Engineer: The target is a GNAT family N-acyltransferase from Acinetobacter, possibly just one domain of it, and the binder is a nanobody.

Target sequence: MTEQELDRIGKFRLAQYQRRLPYMLSSLDPDGQDAFDQHSYHFYIQDEQHILAVVRYTPAPFELAQLLQKDQFFAVLTENNQEKTLEISRLIAADTHHYRGLMPALLLYSSLYLSLVGGYRYYITYCRADRAAKFSSFRQNVTQQQFKIPSRGEQHYLLYAGTLSSACWQGIRSAYQRRVKKNHA

Starting nanobody: QVQLVESGGGLVQAGASLRLSCAASGSISGIRPRSMGWYRQAPGKQRELVAAISGSDGTINYADSVKGRFTISRDRAKNMVYLQMNSLKPEDTAVYYCNFALLYRYRRESSWGQGTQVTVSS

This is the structural model for those sequences.
Amino acid sequence: MTEQELDRIGKFRLAQYQRRLPYMLSSLDPDGQDAFDQHSYHFYIQDEQHILAVVRYTPAPFELAQLLQKDQFFAVLTENNQEKTLEISRLIAADTHHYRGLMPALLLYSSLYLSLVGGYRYYITYCRADRAAKFSSFRQNVTQQQFKIPSRGEQHYLLYAGTLSSACWQGIRSAYQRRVKKNHA
Amino acid sequence: QVQLVESGGGLVQAGASLRLSCAASGSISGIRPRSMGWYRQAPGKQRELVAAISGSDGTINYADSVKGRFTISRDRAKNMVYLQMNSLKPEDTAVYYCNFALLYRYRRESSWGQGTQVTVSS
């Protein structure tokens, strides 16, 4: 990932957070990047130089290790799995009507690539507890434990963990279920 | 180590203007900021981004609540960043913090100032 590509991703993050999730802006430096970006894998979809969706996969050390107490973190992830585990974060899609299914496609490609080429097996991630029903893609390994991130206000979060292959399948299933519901409206 | 000092805060009435300054000092010689920006935090609220300058191409971003009223600028020679705040409103009351994001030996480090209080009375 080049410096210029990270700059483009940072600008995209700022624009999307400002419009839809302004409380997340405090989690970024002024250029839309953070300390984890340089040792992470980044994937994006674009159309004519405009980024449409992004995702970040972070190998150890994880952001969650800084956000959680040690006992909470190790309750979700065994030490032996850490070297084959990726933290999924900064999962953002542009709100465009023409590009539905971008996030499932991005997740499918990126998780397959990192599994086959990178040798990774597992993921960890988190989402807001009040949006858990909308993030059914990761439901298989939801912990029941909620937590807060002090820099992000009073929102509660749920932890997710599982295999990269299960994340792919859950993403495809969720995109199909959304398409079926929309067709019946 | 880089130390940031904000100045220019104060108590003003609604509609007034203030100019905040942020000076970088310490071991900044030869280190170029990757980005510079202003954040604010009102009591009982989380810190929010107000205005930012990207170091690579100078792209400027503002929070929607301050567009058209606030202007961020910088002086590269002096390693200063400024925030011109016009048409101040009571909801702009907060502690304002500057932030420099630095890239040193492939490490990204954020430096924060201690903050300067801005109070806008109605």

Where is the site?

Analyst: It spans the target's helical residues from Glu3 to Ser26, an acidic loop stretch from Leu28 to Gln38, and a loop at Ser151 to Gly153. Numbering is sequential along each chain, not by an antibody scheme. All structures here are computed, and every binding outcome is a prediction drawn from a modeled interface rather than a measurement.

Engineer: Mutations are always in the nanobody, and the parent is the best design so far. What does Arg34Lys do?

Analyst: Predicted affinity increases, so this mutant becomes the parent. In CDR1, lysine keeps arginine's salt bridges to the target's Glu3 and Asp7. A positive charge suits that acidic pair, but the contacts don't explain why lysine is preferred.

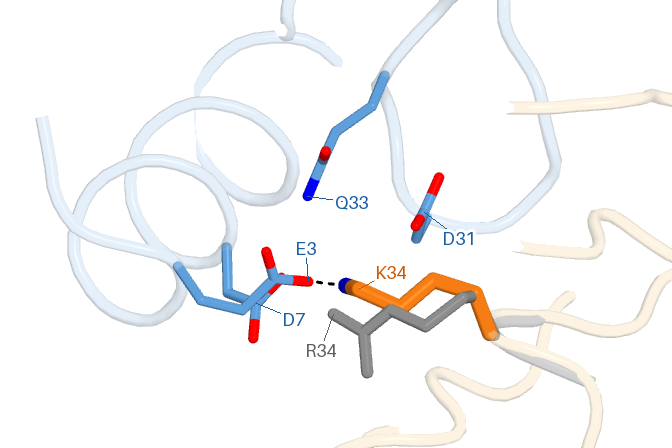
Arg34Lys near the target's Glu3 and Asp7, with the old side chain gray, the new one orange and target residues blue. In every panel, a dashed line is a polar contact in that particular model; only those that persist from model to model count as bonds in the text.

Engineer: And Met36Phe with Tyr106Gly?

Analyst: Predicted binding is stronger, and both carry forward. Either residue at CDR1 position 36 only grazes the target's Pro30. In CDR3, Tyr106 hardly reaches the target's Gln38, whereas Gly106 hydrogen-bonds to it through the backbone, as Arg108 now does too. Glycine may let the loop settle closer, offsetting hydrogen bonds lost from the binder's Gln46, Ser56 and Thr59, though the mutations aren't separated here.

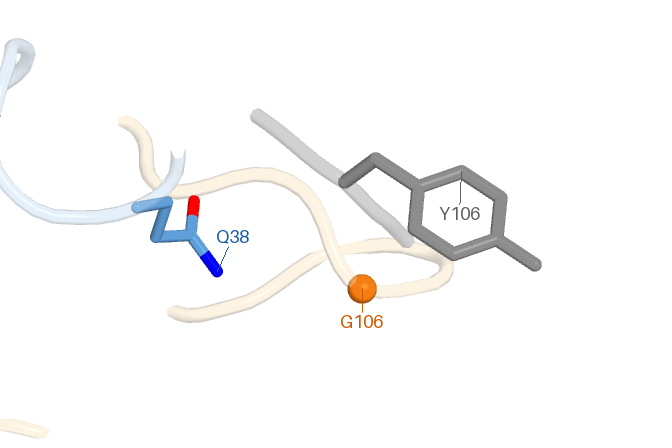
Tyr106Gly beside the target's Gln38.

Engineer: What about Ile28Leu, Ser35Gly and Arg107Glu?

Analyst: This is a better predicted binder and the new parent. CDR1 position 28 has no steady contact, and CDR3 position 107 only brushes the target's Gln38, before or after. Gly35 gives up serine's packing on the target's Pro30 and Asp31 and its hydrogen bond to the Asp31 backbone. Elsewhere, the binder's Gln46 gains a hydrogen bond to the target's Ser151 backbone, and Leu103 packs against Glu3. No single mutation can take the credit.

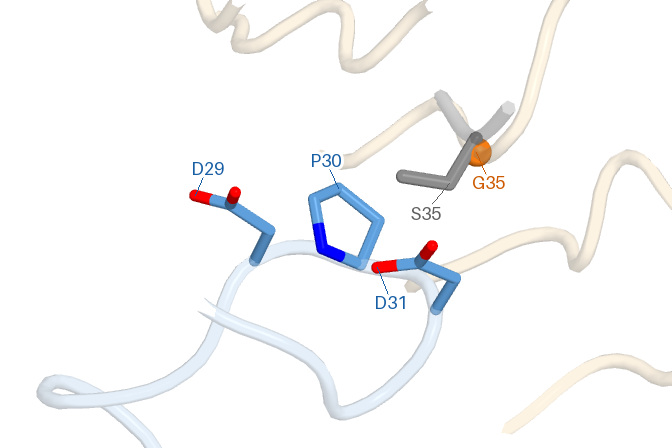
Ser35Gly with the target's Asp29, Pro30 and Asp31.

Engineer: How do Asp57Ser and Arg108Lys fare?

Analyst: Predicted affinity decreases sharply, so the parent stays. The mutant has no reliable pose. In the parent, Asp57 in CDR2 pairs with the target's Lys11, while Arg108 forms salt bridges with Asp29 and Asp31 and also engages Gln33, Asp34 and Gln38. Serine has no charge, and lysine lacks arginine's broad, multi-donor head, so either could be responsible.

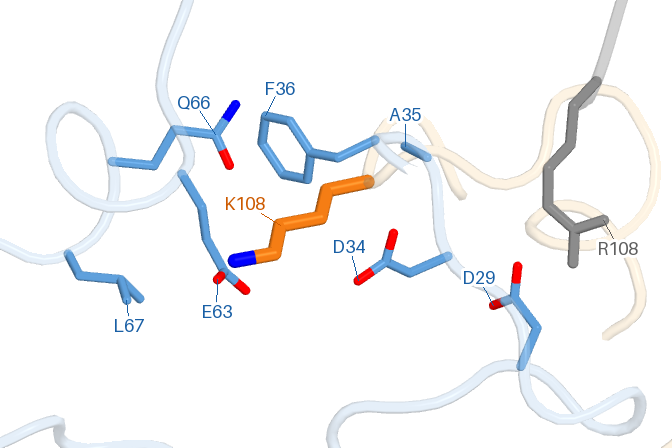
Arg108Lys laid onto the parent's pose, near the target's Asp29, Asp34 and Ala35.

Engineer: What happens with Glu107Asp and Ser110Val?

Analyst: Predicted binding is much weaker, and both are dropped. Position 107 remains marginal. Ser110 in CDR3 hydrogen-bonds to the target's Asp29, whereas valine can only pack against it. Replacing a hydroxyl with a nonpolar group beside a carboxylate is a plausible cost. The binder's Tyr39 also loses its packing on the target's Pro30, and new contacts with Asp31 don't compensate.

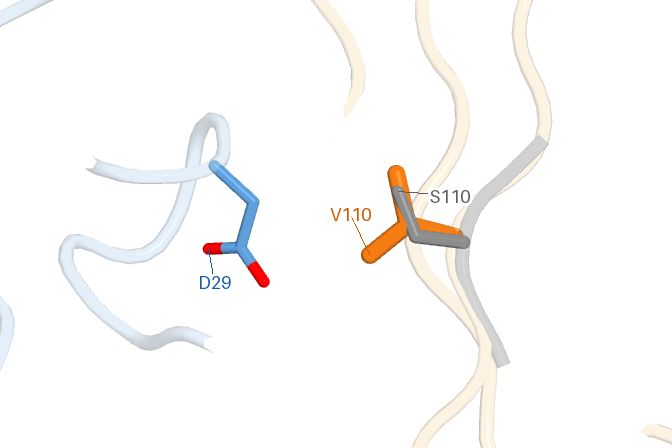
Ser110Val beside the target's Asp29.

Engineer: And Arg32Lys, Gly35Tyr and Ala101Leu together?

Analyst: That is a far poorer predicted binder, and it is set aside. Its placement is too uncertain to read contacts from. In the parent, Arg32 in CDR1 pairs with the target's Glu3, Gly35 lies by Pro30 and Asp31, and Ala101 in CDR3 rests on Asp29. Enlarging both small residues may crowd that target loop.

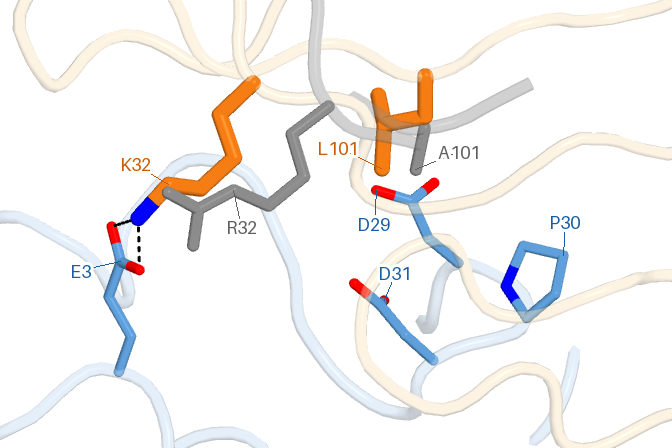
Ala101Leu and Arg32Lys with the target's Glu3, Asp29, Pro30 and Asp31.

Engineer: What about Lys34Arg with Gly35Tyr?

Analyst: The pair is predicted to be strongly deleterious, again with no dependable pose, and isn't kept. Arg34 makes the same salt bridges as lysine in the starting design, so suspicion falls on Tyr35, whose ring may not fit beside the target's Pro30 and Asp31. It is never tested alone, however.

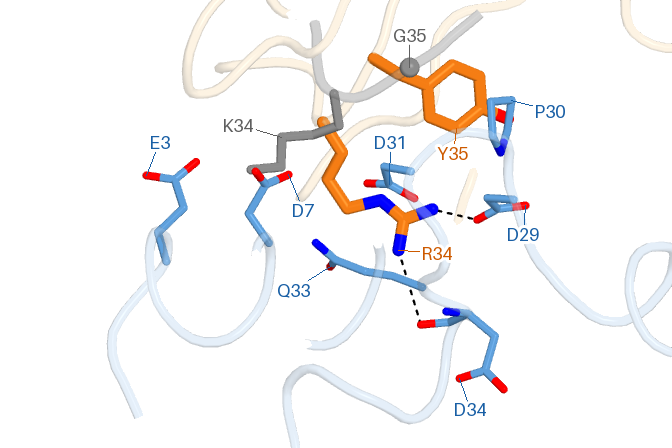
Lys34Arg and Gly35Tyr with the target's Glu3, Asp7, Pro30 and Asp31.

Engineer: What does Ile53Ser do?

Analyst: It is predicted to be neutral, so the parent stands. Both residues at this CDR2 position only skim the target's Pro30, which may explain the tolerance. The binder's Gln46 loses hydrogen bonds and Leu103 loses its packing, without evident cost.

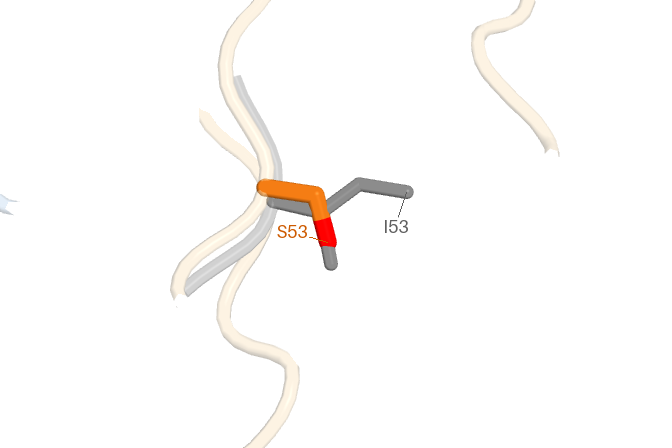
Ile53Ser, with no target residue close enough to be drawn.

Engineer: And Gly106His, Glu107Thr and Arg108Ser?

Analyst: Predicted affinity drops steeply, and none is retained. No trustworthy pose emerges. Serine cannot reproduce Arg108's salt bridges to the target's Asp29 and Asp31, and histidine may disturb the backbone contact Gly106 makes with Gln38. Both mutants replacing Arg108 fare badly, which suggests it is an anchor, though each carries other changes.

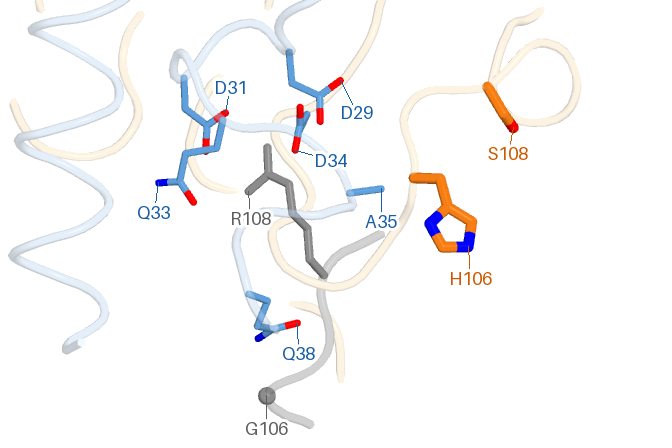
Arg108Ser and Gly106His laid onto the parent's pose, near the target's Asp29, Asp31 and Gln38.

Engineer: How does Leu103Ser compare?

Analyst: Predicted binding is about the same, and leucine stays. This CDR3 position trades packing on the target's Glu3 for a hydrogen bond to it. Among other shifts, the binder's Lys34 loses its salt bridge to Glu3 while Arg32 gains one to Asp7. The exchanges appear to balance.

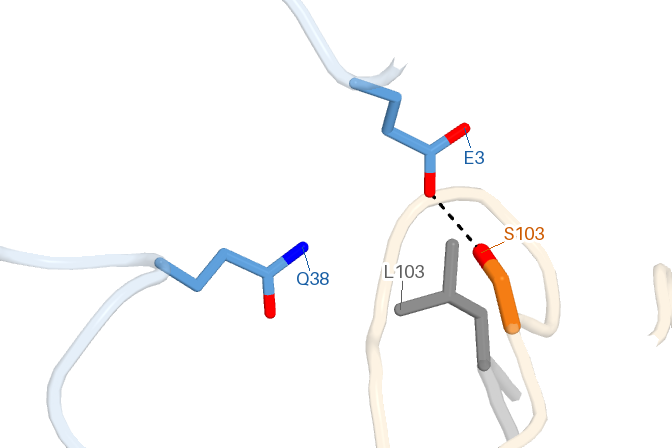
Leu103Ser with the target's Glu3 and Gln38.

Engineer: What about Ser54Asp?

Analyst: Predicted affinity is essentially unchanged, so it isn't adopted. Ser54 in CDR2 has no steady contact, while aspartate forms a salt bridge with the target's Lys11. That lysine already pairs with the binder's Asp57, so another partner may add little.

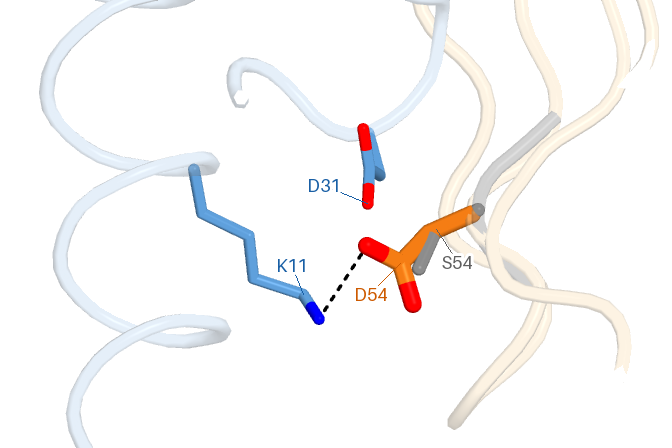
Ser54Asp with the target's Lys11 and Asp31.

Engineer: And Phe36Met together with Ser54Asp?

Analyst: The combination is predicted to be neutral, leaving the parent in place. Asp54 again pairs with the target's Lys11, and methionine grazes Pro30 just as phenylalanine does. Since Ser54Asp alone changes little, Phe36Met seems to matter little too, which hints that Tyr106Gly drives their earlier joint gain.

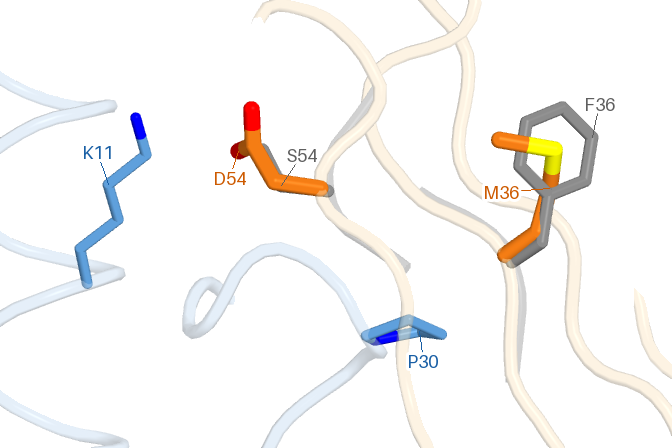
Ser54Asp and Phe36Met with the target's Lys11 and Pro30.

Engineer: What does Asp57Glu do?

Analyst: It makes neither a better nor a poorer predicted binder, so aspartate remains. Glutamate keeps the salt bridge to the target's Lys11, and the binder's Ser54 now packs on Asp31. A flexible lysine can presumably meet either length of acid.

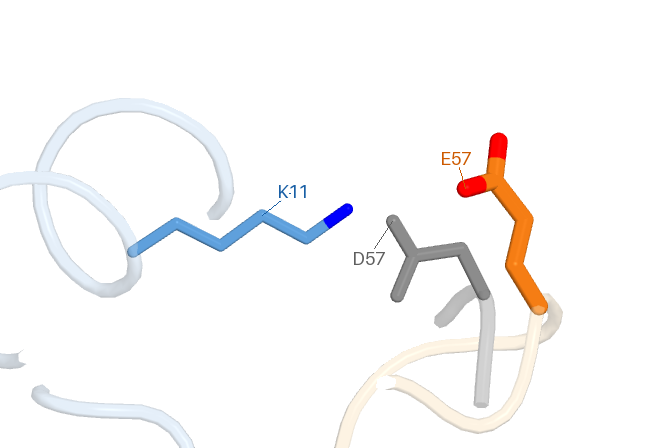
Asp57Glu beside the target's Lys11.

Engineer: And Arg32Phe?

Analyst: Predicted binding holds level, and the parent is retained. Phenylalanine gives up the salt bridge to the target's Glu3 and finds no lasting contact. That bridge looks dispensable, perhaps because the binder's Lys34 also serves Glu3.

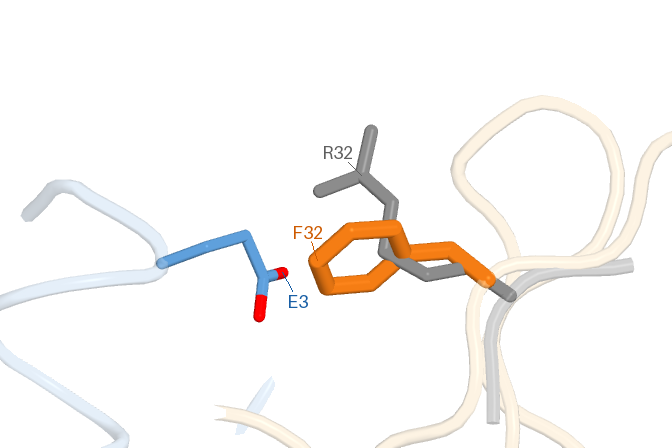
Arg32Phe near the target's Glu3.

Engineer: How about Gly35Ser with Phe36Leu?

Analyst: Predicted binding is far weaker, so neither is kept. Ser35 regains its contacts with the target's Pro30 and Asp31, and Leu36 hardly touches Pro30. The binder's Gln46 exchanges hydrogen bonds to the target's Tyr23 and Ser26 for one to Arg152, and Leu103 leaves Glu3. Similar losses are tolerated with Ile53Ser, and earlier parents carry Ser35, so the contacts don't explain a drop this large.

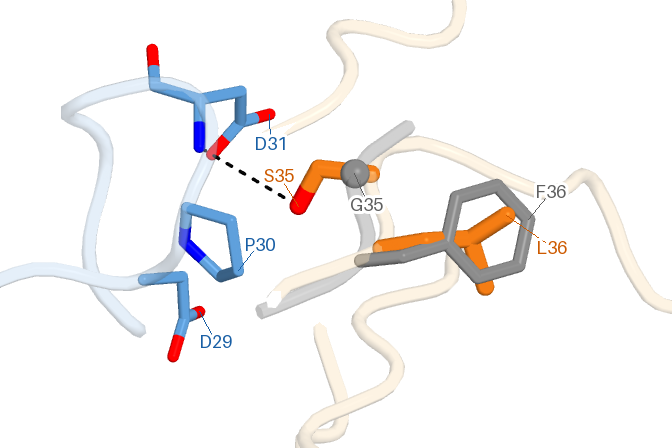
Gly35Ser and Phe36Leu with the target's Asp29, Pro30 and Asp31.

Engineer: And Ile60Thr with Leu103Ser?

Analyst: Predicted affinity scarcely moves, and the parent stays. In CDR2, Thr60 just reaches the target's Gln18, where isoleucine has no steady contact, and Ser103 again hydrogen-bonds to Glu3. The binder's Leu49 and Asn61 gain hydrogen bonds while Gln46 loses some, apparently an even trade.

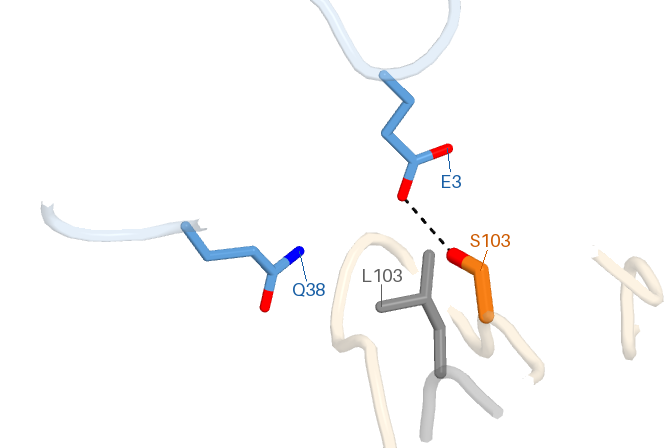
Leu103Ser in this double mutant, with the target's Glu3 and Gln38.

Engineer: Which design is best overall?

Analyst: The one carrying Ile28Leu, Arg34Lys, Ser35Gly, Met36Phe, Tyr106Gly and Arg107Glu. Its predicted binding is far stronger than the start's, and its interface is modeled with confidence.

Final nanobody: QVQLVESGGGLVQAGASLRLSCAASGSLSGIRPKGFGWYRQAPGKQRELVAAISGSDGTINYADSVKGRFTISRDRAKNMVYLQMNSLKPEDTAVYYCNFALLYRGERESSWGQGTQVTVSS

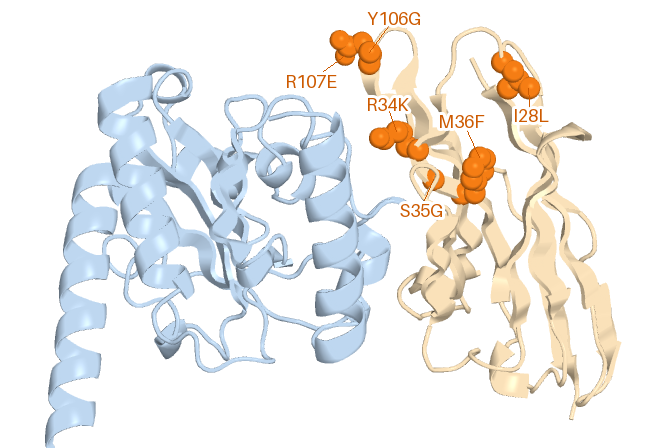
The final complex, with the target pale blue, the binder pale orange and side chains differing from the start as orange spheres.

Engineer: What does this target want from a binder?

Analyst: The predictions favor complementary charges: Arg108 against the target's Asp29 and Asp31, Lys34 against Glu3 and Asp7, and either acid at 57 against Lys11. They also favor designs with a hydroxyl at 110 for Asp29, small residues at 35 and 101, and glycine at 106 near Gln38, although those preferences come from combined mutations.

The nanobody's framework contributes too. Tyr39 joins Ala52 and Asn99 around the target's Pro30, Leu49 packs on Leu25, Gln46 and Arg47 hydrogen-bond around Ser26, and Tyr62 and Asp64 meet Gln18.

Binder positions 32, 53, 54 and 103 tolerate the changes tried, and an extra salt bridge brings no automatic gain. The predictions argue against replacing Arg108, removing the charge at 57, or putting bulky or nonpolar substitutions against the target's Asp29 to Asp31 stretch.